Researcher: The target is the ATP synthase F1 delta subunit from unclassified Lachnospiraceae, possibly just one domain of it.

Target sequence: MKECSINNARALLELDLPSTQMTELSNLLRESEELRMFLQDPVITARQKAQVMEKIGQKAGWDGRLINFLKRCCVVEIADSMSEIMDCYQVLLDQKSGNVNGILYYAGEGDPDELLKKAASDISAHLGGAKVKLKAVKDDTLIGGYLVRAGGVEYDKSYSGQLNRLLNRINNRR

Starting minibinder: SREAEALGAFLLRMARTGRPSPSFRLLAIAIAEAFGISPSEVDRLFEEARKERRRRRRRRRRRR

Here is the predicted structure of the unmutated complex.
Amino acid sequence: MKECSINNARALLELDLPSTQMTELSNLLRESEELRMFLQDPVITARQKAQVMEKIGQKAGWDGRLINFLKRCCVVEIADSMSEIMDCYQVLLDQKSGNVNGILYYAGEGDPDELLKKAASDISAHLGGAKVKLKAVKDDTLIGGYLVRAGGVEYDKSYSGQLNRLLNRINNRR
Amino acid sequence: SREAEALGAFLLRMARTGRPSPSFRLLAIAIAEAFGISPSEVDRLFEEARKERRRRRRRRRRRR
Repeated sequence: MKECSINNARALLELDLPSTQMTELSNLLRESEELRMFLQDPVITARQKAQVMEKIGQKAGWDGRLINFLKRCCVVEIADSMSEIMDCYQVLLDQKSGNVNGILYYAGEGDPDELLKKAASDISAHLGGAKVKLKAVKDDTLIGGYLVRAGGVEYDKSYSGQLNRLLNRINNRR
Repeated sequence: SREAEALGAFLLRMARTGRPSPSFRLLAIAIAEAFGISPSEVDRLFEEARKERRRRRRRRRRRR
């Protein structure tokens, strides 16, 4: 996903808009090939796209802040990214609104409790403060380190993952 | 105007190729209202699309 789409999704999340309106917008963008084609059409100007999005929002009864956000997307010429922005928004909303569950795979001896706390804290910070709950599973196929899968994200801190990244840097240089 | 012509052309392409749906009609009406395309012209475009689809179905049946 593009970084600008994630940043716009964060801005949208901060507005704390009604979930029903956000669902209506997301469904409209998903279901209407014609709207997606309209937003991507290079002959249609940014102003024209903004005016049409305003009318859609007015007819749907959407919050003025949502309408203004959509118009801004058109004016700054990212209207064709609205679907991606809404996808990012839904991911961020799910992470913020509920527990992010995951599995920590680890190798070695000892109690994983400190690993669990650190991994959950790091992932929570990366996800904007979401509550993260991890279940530890010992995986003797790991040479060392740990691997976490949570919230659709994979954090590979295993030694084999680190070694592969180092070997790729040496072999490919960029 | 040139802006209305461009949007009207897009609306006509929608009517010829689009599948009728609530979201399709919402977009067509939003375009019309934003740029002064009359409701009767929108209705005419949808009716022409319906007629063309009926003729296509009749030609397919006769080939069978």

Modeller: All structures and binding effects here are computed predictions, not experimental findings.

Researcher: Take Arg13Gln + Ala30Ile. Binder Arg13 forms a salt bridge with target Asp41, and Ala30 rests against target Ile56. What happens?

Modeller: The pair is disfavored by the calculation, which yields no reliable bound structure. Glutamine lacks the charge for that bridge, and branched isoleucine may crowd the target. Either could be responsible.

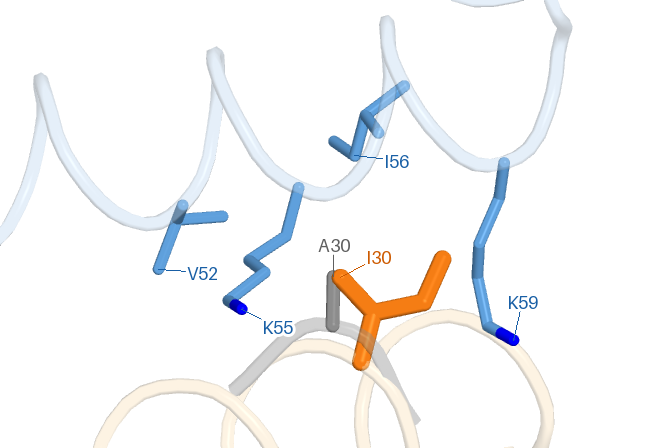
Ala30Ile near target Lys55 and Ile56, with the old side chain gray, the new one orange and target residues blue. In every panel, a dashed line is a polar contact in that particular model; some don't hold up in repeat predictions, and the text doesn't count them.

Researcher: What about Ser23Thr + Phe24Ile? The serine grazes target Leu28, Glu31 and Ser32, while the ring lies against target Glu34.

Modeller: The calculation disfavors this design and cannot place the binder with confidence. Both new side chains branch close to the backbone, which may suit the second helix poorly.

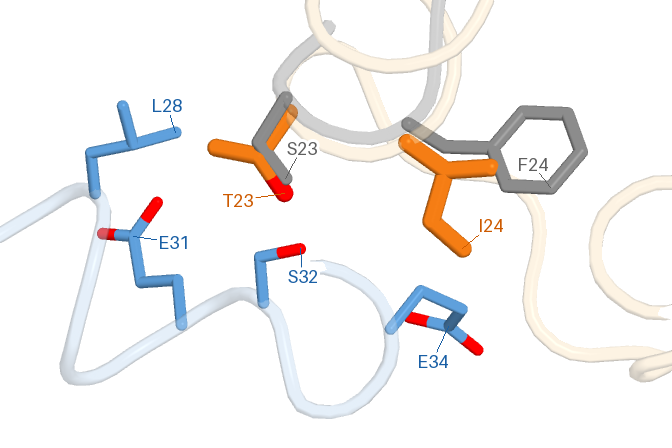
Ser23Thr + Phe24Ile near target Leu28, Glu31, Ser32 and Glu34.

Researcher: And Ala30Phe + Ile31Val? Ala30 meets target Ile56, and Ile31 touches target Phe38 and Val52.

Modeller: That is strongly disfavored, with no dependable binding arrangement. Phenylalanine may need more room than position 30 offers, while valine would cover less of the neighboring hydrophobic patch.

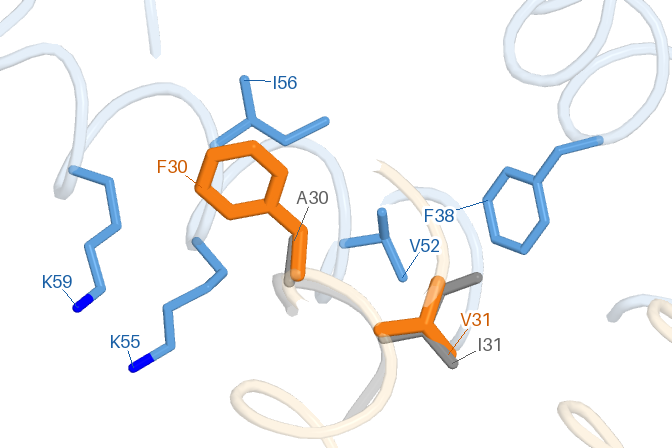
Ala30Phe + Ile31Val near target Phe38, Val52 and Ile56.

Researcher: In the first helix, Ala6 contacts target Val43, and Leu7 contacts target Phe38 and Gln48. How does Ala6Gln + Leu7Met fare?

Modeller: The calculation favors it by a wide margin, making it the running best. Gln6 hydrogen-bonds to target Gln48 and the backbone of Val43, and Met7 settles against target Ile44. Binder Glu3 trades a backbone hydrogen bond with target Gln48 for another to the same residue. Added polar bonds and flexible hydrophobic packing could both contribute.

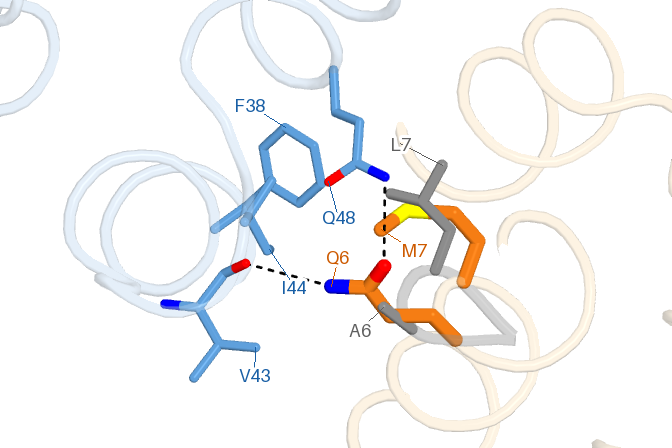
Ala6Gln + Leu7Met near target Phe38, Val43, Ile44 and Gln48.

Researcher: From there, consider Phe24His + Leu26Ile. Phe24 lies on target Glu34, and Leu26 spans target Leu28, Ile56 and Lys59.

Modeller: This one is disfavored. His24 still meets target Glu34, but Ile26 keeps only Ile56 of its partners, so leucine's longer reach may matter.

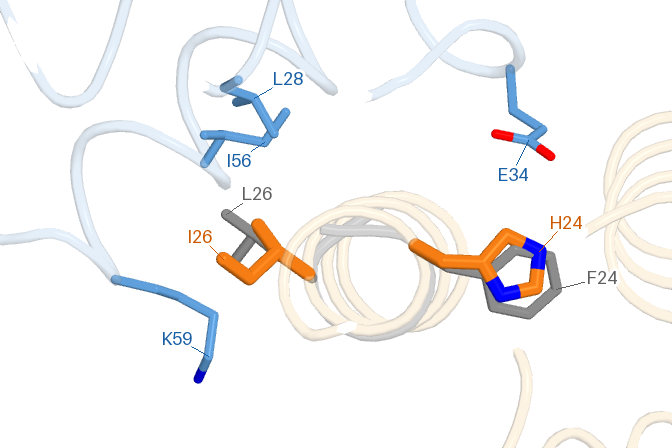
Phe24His + Leu26Ile near target Leu28, Glu34, Ile56 and Lys59.

Researcher: What of Glu3Gln + Arg13Lys + Ala30Trp? Glu3 now has a salt bridge to target Arg47 alongside its Gln48 contacts. Arg13 pairs with target Asp41, and Ala30 touches target Lys55 and Ile56.

Modeller: It is heavily disfavored, and no trustworthy complex emerges. Bulk at position 30 is again a suspect, but so are the lost charge at 3 and the shorter basic side chain at 13.

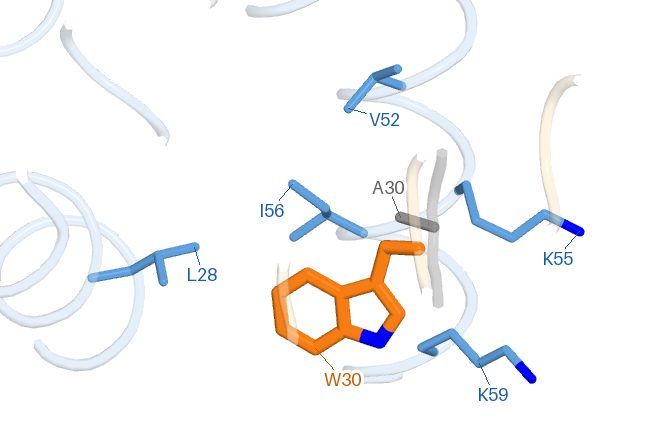
Ala30Trp near target Val52, Lys55, Ile56 and Lys59.

Researcher: How about Phe24Leu + Leu27Met? Both original residues touch target Glu34, and Leu27 also meets target Leu35.

Modeller: The calculation is essentially indifferent, so the running best stays. Both positions keep their partners, Met27 adds target Phe38, and binder Ser23 gains contacts with target Ser32 and Glu34. However, binder Leu26 loses target Ile56 and Lys59, and Ala30 loses target Lys55. Gains and losses may cancel.

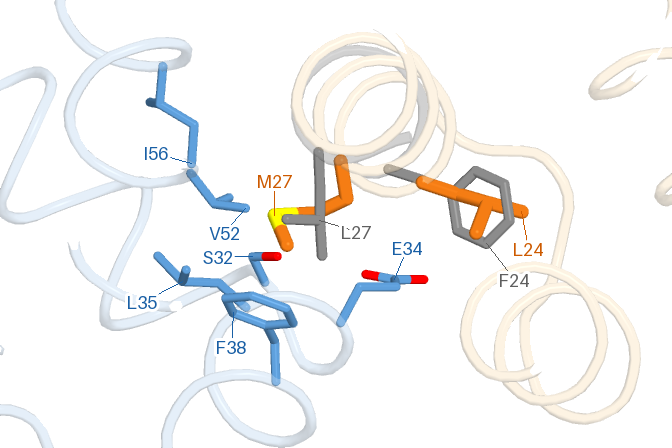
Phe24Leu + Leu27Met near target Glu34, Leu35 and Phe38.

Researcher: And Glu3Thr + Met7Ala? Glu3 engages target Arg47 and Gln48, and Met7 leans on target Ile44.

Modeller: These are sharply disfavored. Thr3 still touches target Gln48 but makes neither the salt bridge nor the hydrogen bond, and Ala7 has no lasting contact. Shortening both probably loosens this end of the first helix.

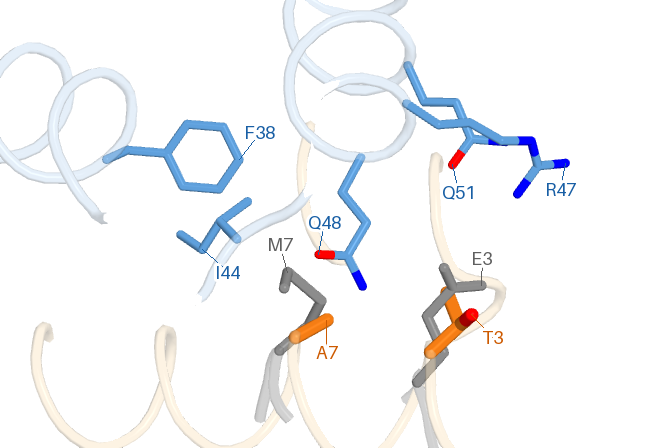
Glu3Thr + Met7Ala near target Ile44, Arg47 and Gln48.

Researcher: Consider Phe10Asn + Phe35Tyr. Phe10 covers target Met37, Phe38 and Ile44, while Phe35 sits against target Gln48, Gln51 and Val52.

Modeller: The calculation strongly disfavors the combination. Asn10 only brushes target Ile44. Tyr35 keeps target Gln48 and hydrogen-bonds to Gln51, but leaves Val52. Lost hydrophobic packing likely outweighs the new bond.

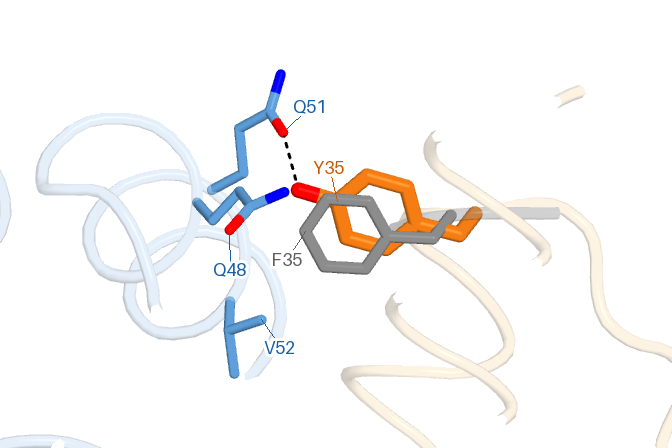
Phe35Tyr near target Gln48, Gln51 and Val52.

Researcher: What does Glu3His + Leu27Asn do? Glu3 holds target Arg47 and Gln48, and Leu27 lies against target Glu34 and Leu35.

Modeller: It too is strongly disfavored, leaving the binder's placement uncertain. Histidine offers arginine no negative charge, and polar asparagine is probably a poor neighbor for target Leu35.

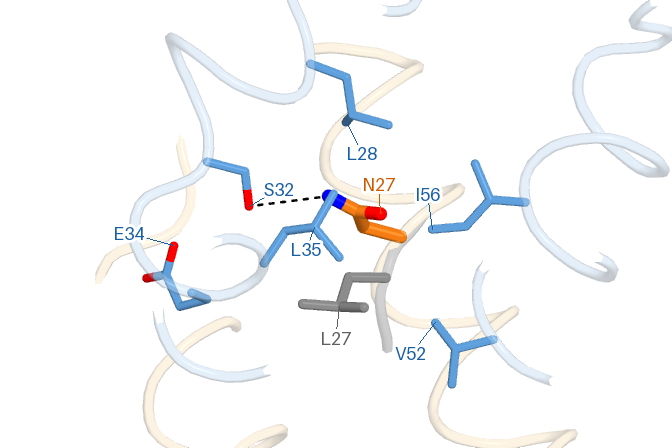
Leu27Asn near target Glu34 and Leu35.

Researcher: In the second helix, Ile29 touches target Lys59, while binder Glu33 salt-bridges to that lysine and contacts target Lys55. What about Ile29Ser + Glu33Asp?

Modeller: This design is favored and becomes the running best. Ser29 adds a hydrogen bond to target Lys59, and Asp33 keeps the bridge while nestling against both lysines. Binder Met7 also gains target Phe38 and Gln48, though Leu26 loses target Ile56. Short polar side chains may suit the lysine's charged tip, but their separate contributions are unknown.

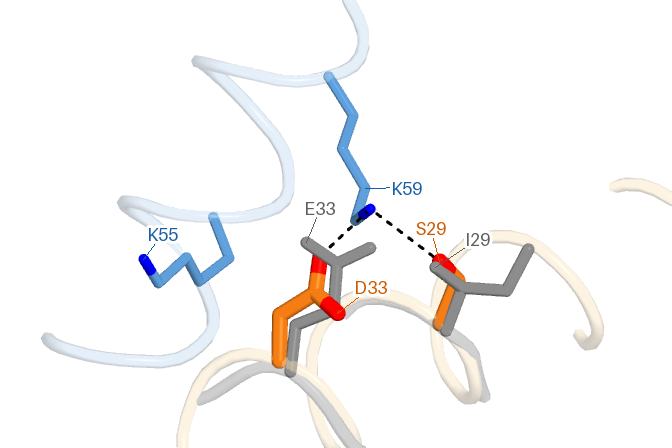
Ile29Ser + Glu33Asp near target Lys55 and Lys59.

Researcher: Building on that, how does Glu3Trp + Ala34Arg come out? Glu3 bonds with target Arg47 and Gln48, and Ala34 touches target Gln51.

Modeller: Strongly disfavored. Trp3 lies against the same partners without the polar bonds, Arg34 still meets target Gln51, and binder Met7 loses its recently gained contacts. Packing may be a poor replacement for charge pairing, and arginine may be unwelcome near the target's lysines.

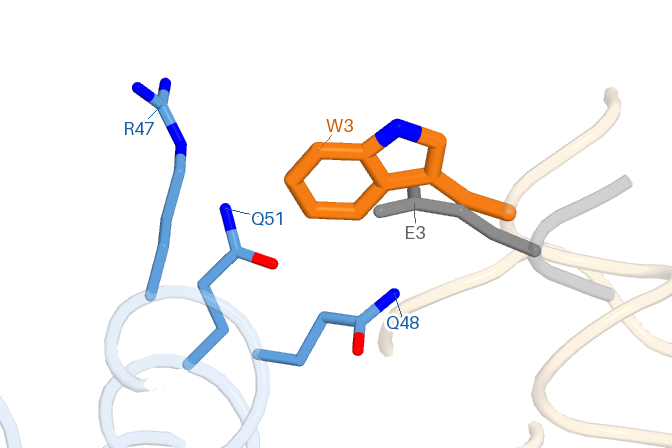
Glu3Trp near target Arg47, Gln48 and Gln51.

Researcher: And Thr17Arg + Ser21Gly + Phe24Leu? Thr17 has no stable target contact, Ser21 in the loop skims target Glu34, and Phe24 rests on that same glutamate.

Modeller: The calculation favors the trio, giving a new running best. Arg17 forms a salt bridge with target Glu33, Gly21 makes no persistent contact, and Leu24 stays on target Glu34. The bridge is a plausible cause, since Phe24Leu appeared earlier in a neutral pair, but glycine could also ease the turn.

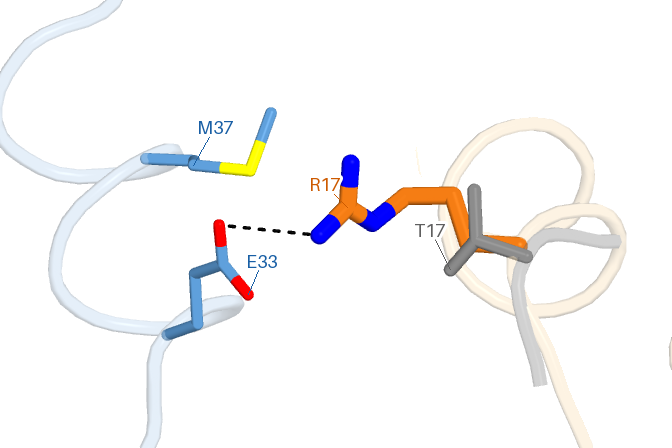
Thr17Arg near target Glu33 and Met37.

Researcher: With those in place, what about Ala34Tyr + Phe35Asn? Ala34 meets target Gln51, and Phe35 covers target Gln48, Gln51 and Val52.

Modeller: That is disfavored by a large margin. Tyr34 reaches target Gln51 and Lys55, but Asn35 has no regular partner, and binder Glu3 and Met7 lose contacts with target Gln48. Removing the ring probably costs more than tyrosine adds.

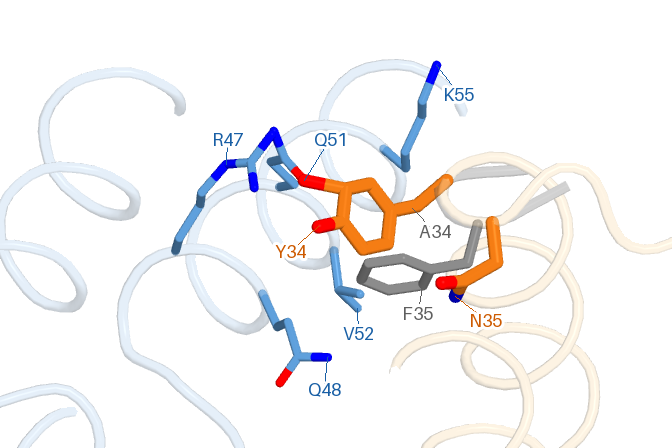
Ala34Tyr + Phe35Asn near target Gln48, Gln51, Val52 and Lys55.

Researcher: How about Leu24Lys + Ala34His? Leu24 touches target Glu34, and Ala34 touches target Gln51.

Modeller: The calculation strongly disfavors them and settles on no convincing complex. A lysine beside a glutamate looks attractive, and there are no contacts to explain the result. Every enlargement of Ala34 has fared badly, though always alongside another substitution.

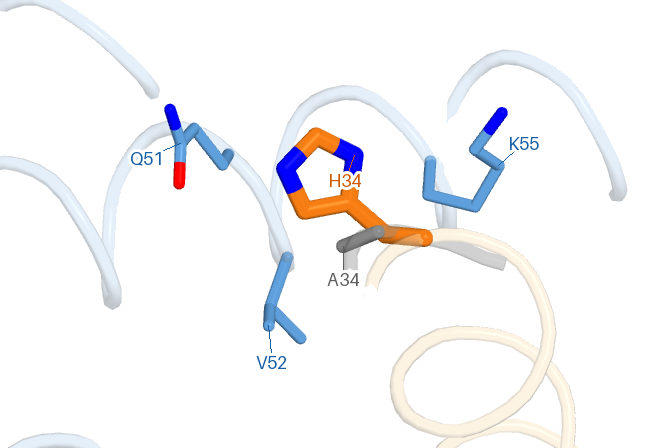
Ala34His near target Gln51, Val52 and Lys55.

Researcher: Take Glu3Gln + Gln6Thr + Ile31Tyr. Glu3 bonds with target Arg47 and Gln48, Gln6 now only grazes target Gln48, and Ile31 contacts target Phe38 and Val52.

Modeller: This set is heavily disfavored. Gln3 merely skims target Gln48, and Thr6 has no lasting contact. Tyr31 keeps its partners, yet binder Arg13 loses its bridge to target Asp41. The missing charge at position 3 may hurt, and the larger ring may shift the helices.

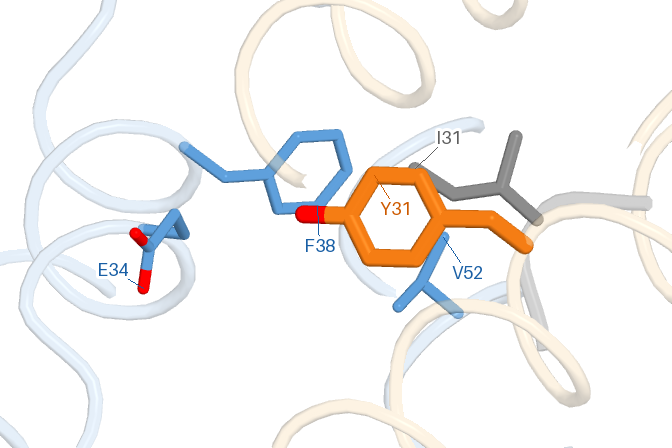
Ile31Tyr near target Glu34, Phe38 and Val52.

Researcher: Which design comes out best overall?

Modeller: The one carrying Ala6Gln + Leu7Met + Thr17Arg + Ser21Gly + Phe24Leu + Ile29Ser + Glu33Asp. The calculation strongly favors it over the start and predicts its interface with confidence.

Final sequence: SREAEQMGAFLLRMARRGRPGPSLRLLASAIADAFGISPSEVDRLFEEARKERRRRRRRRRRRR

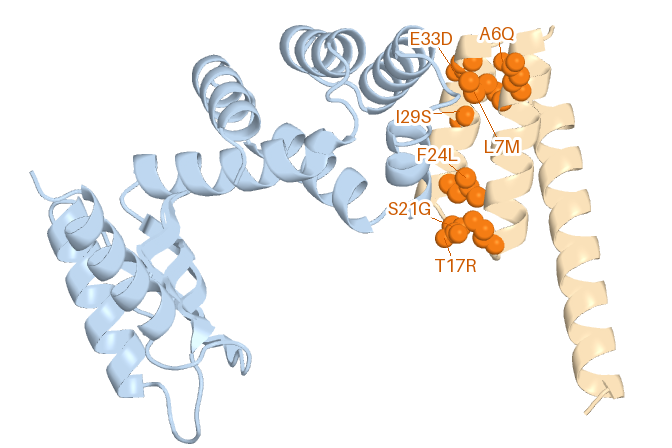
The whole final complex, with the target pale blue, the binder pale orange and side chains that differ from the start as orange spheres.

Researcher: So what does this target want from a binder?

Modeller: The predictions favor a hydrophobic center edged with complementary charges. Binder Met7, Phe10 and Met14 cover target Met37, Phe38 and Ile44. Binder Leu26, Leu27, Ile31 and Phe35 extend that surface over target Leu28, Leu35, Phe38 and Val52.

At the edges, they favor binder Glu3 facing target Arg47, arginines at binder positions 13 and 17 facing target Asp41 and Glu33, and binder Ser29 and Asp33 beside target Lys59. Gln6 arrived with the largest gain, but its hydrogen bonds do not persist.

They argue against enlarging binder Ala30 or Ala34, removing the acid at position 3, or putting small or polar residues at 7, 10, 27 or 35. Since substitutions always came in groups, each preference for a single position remains an inference.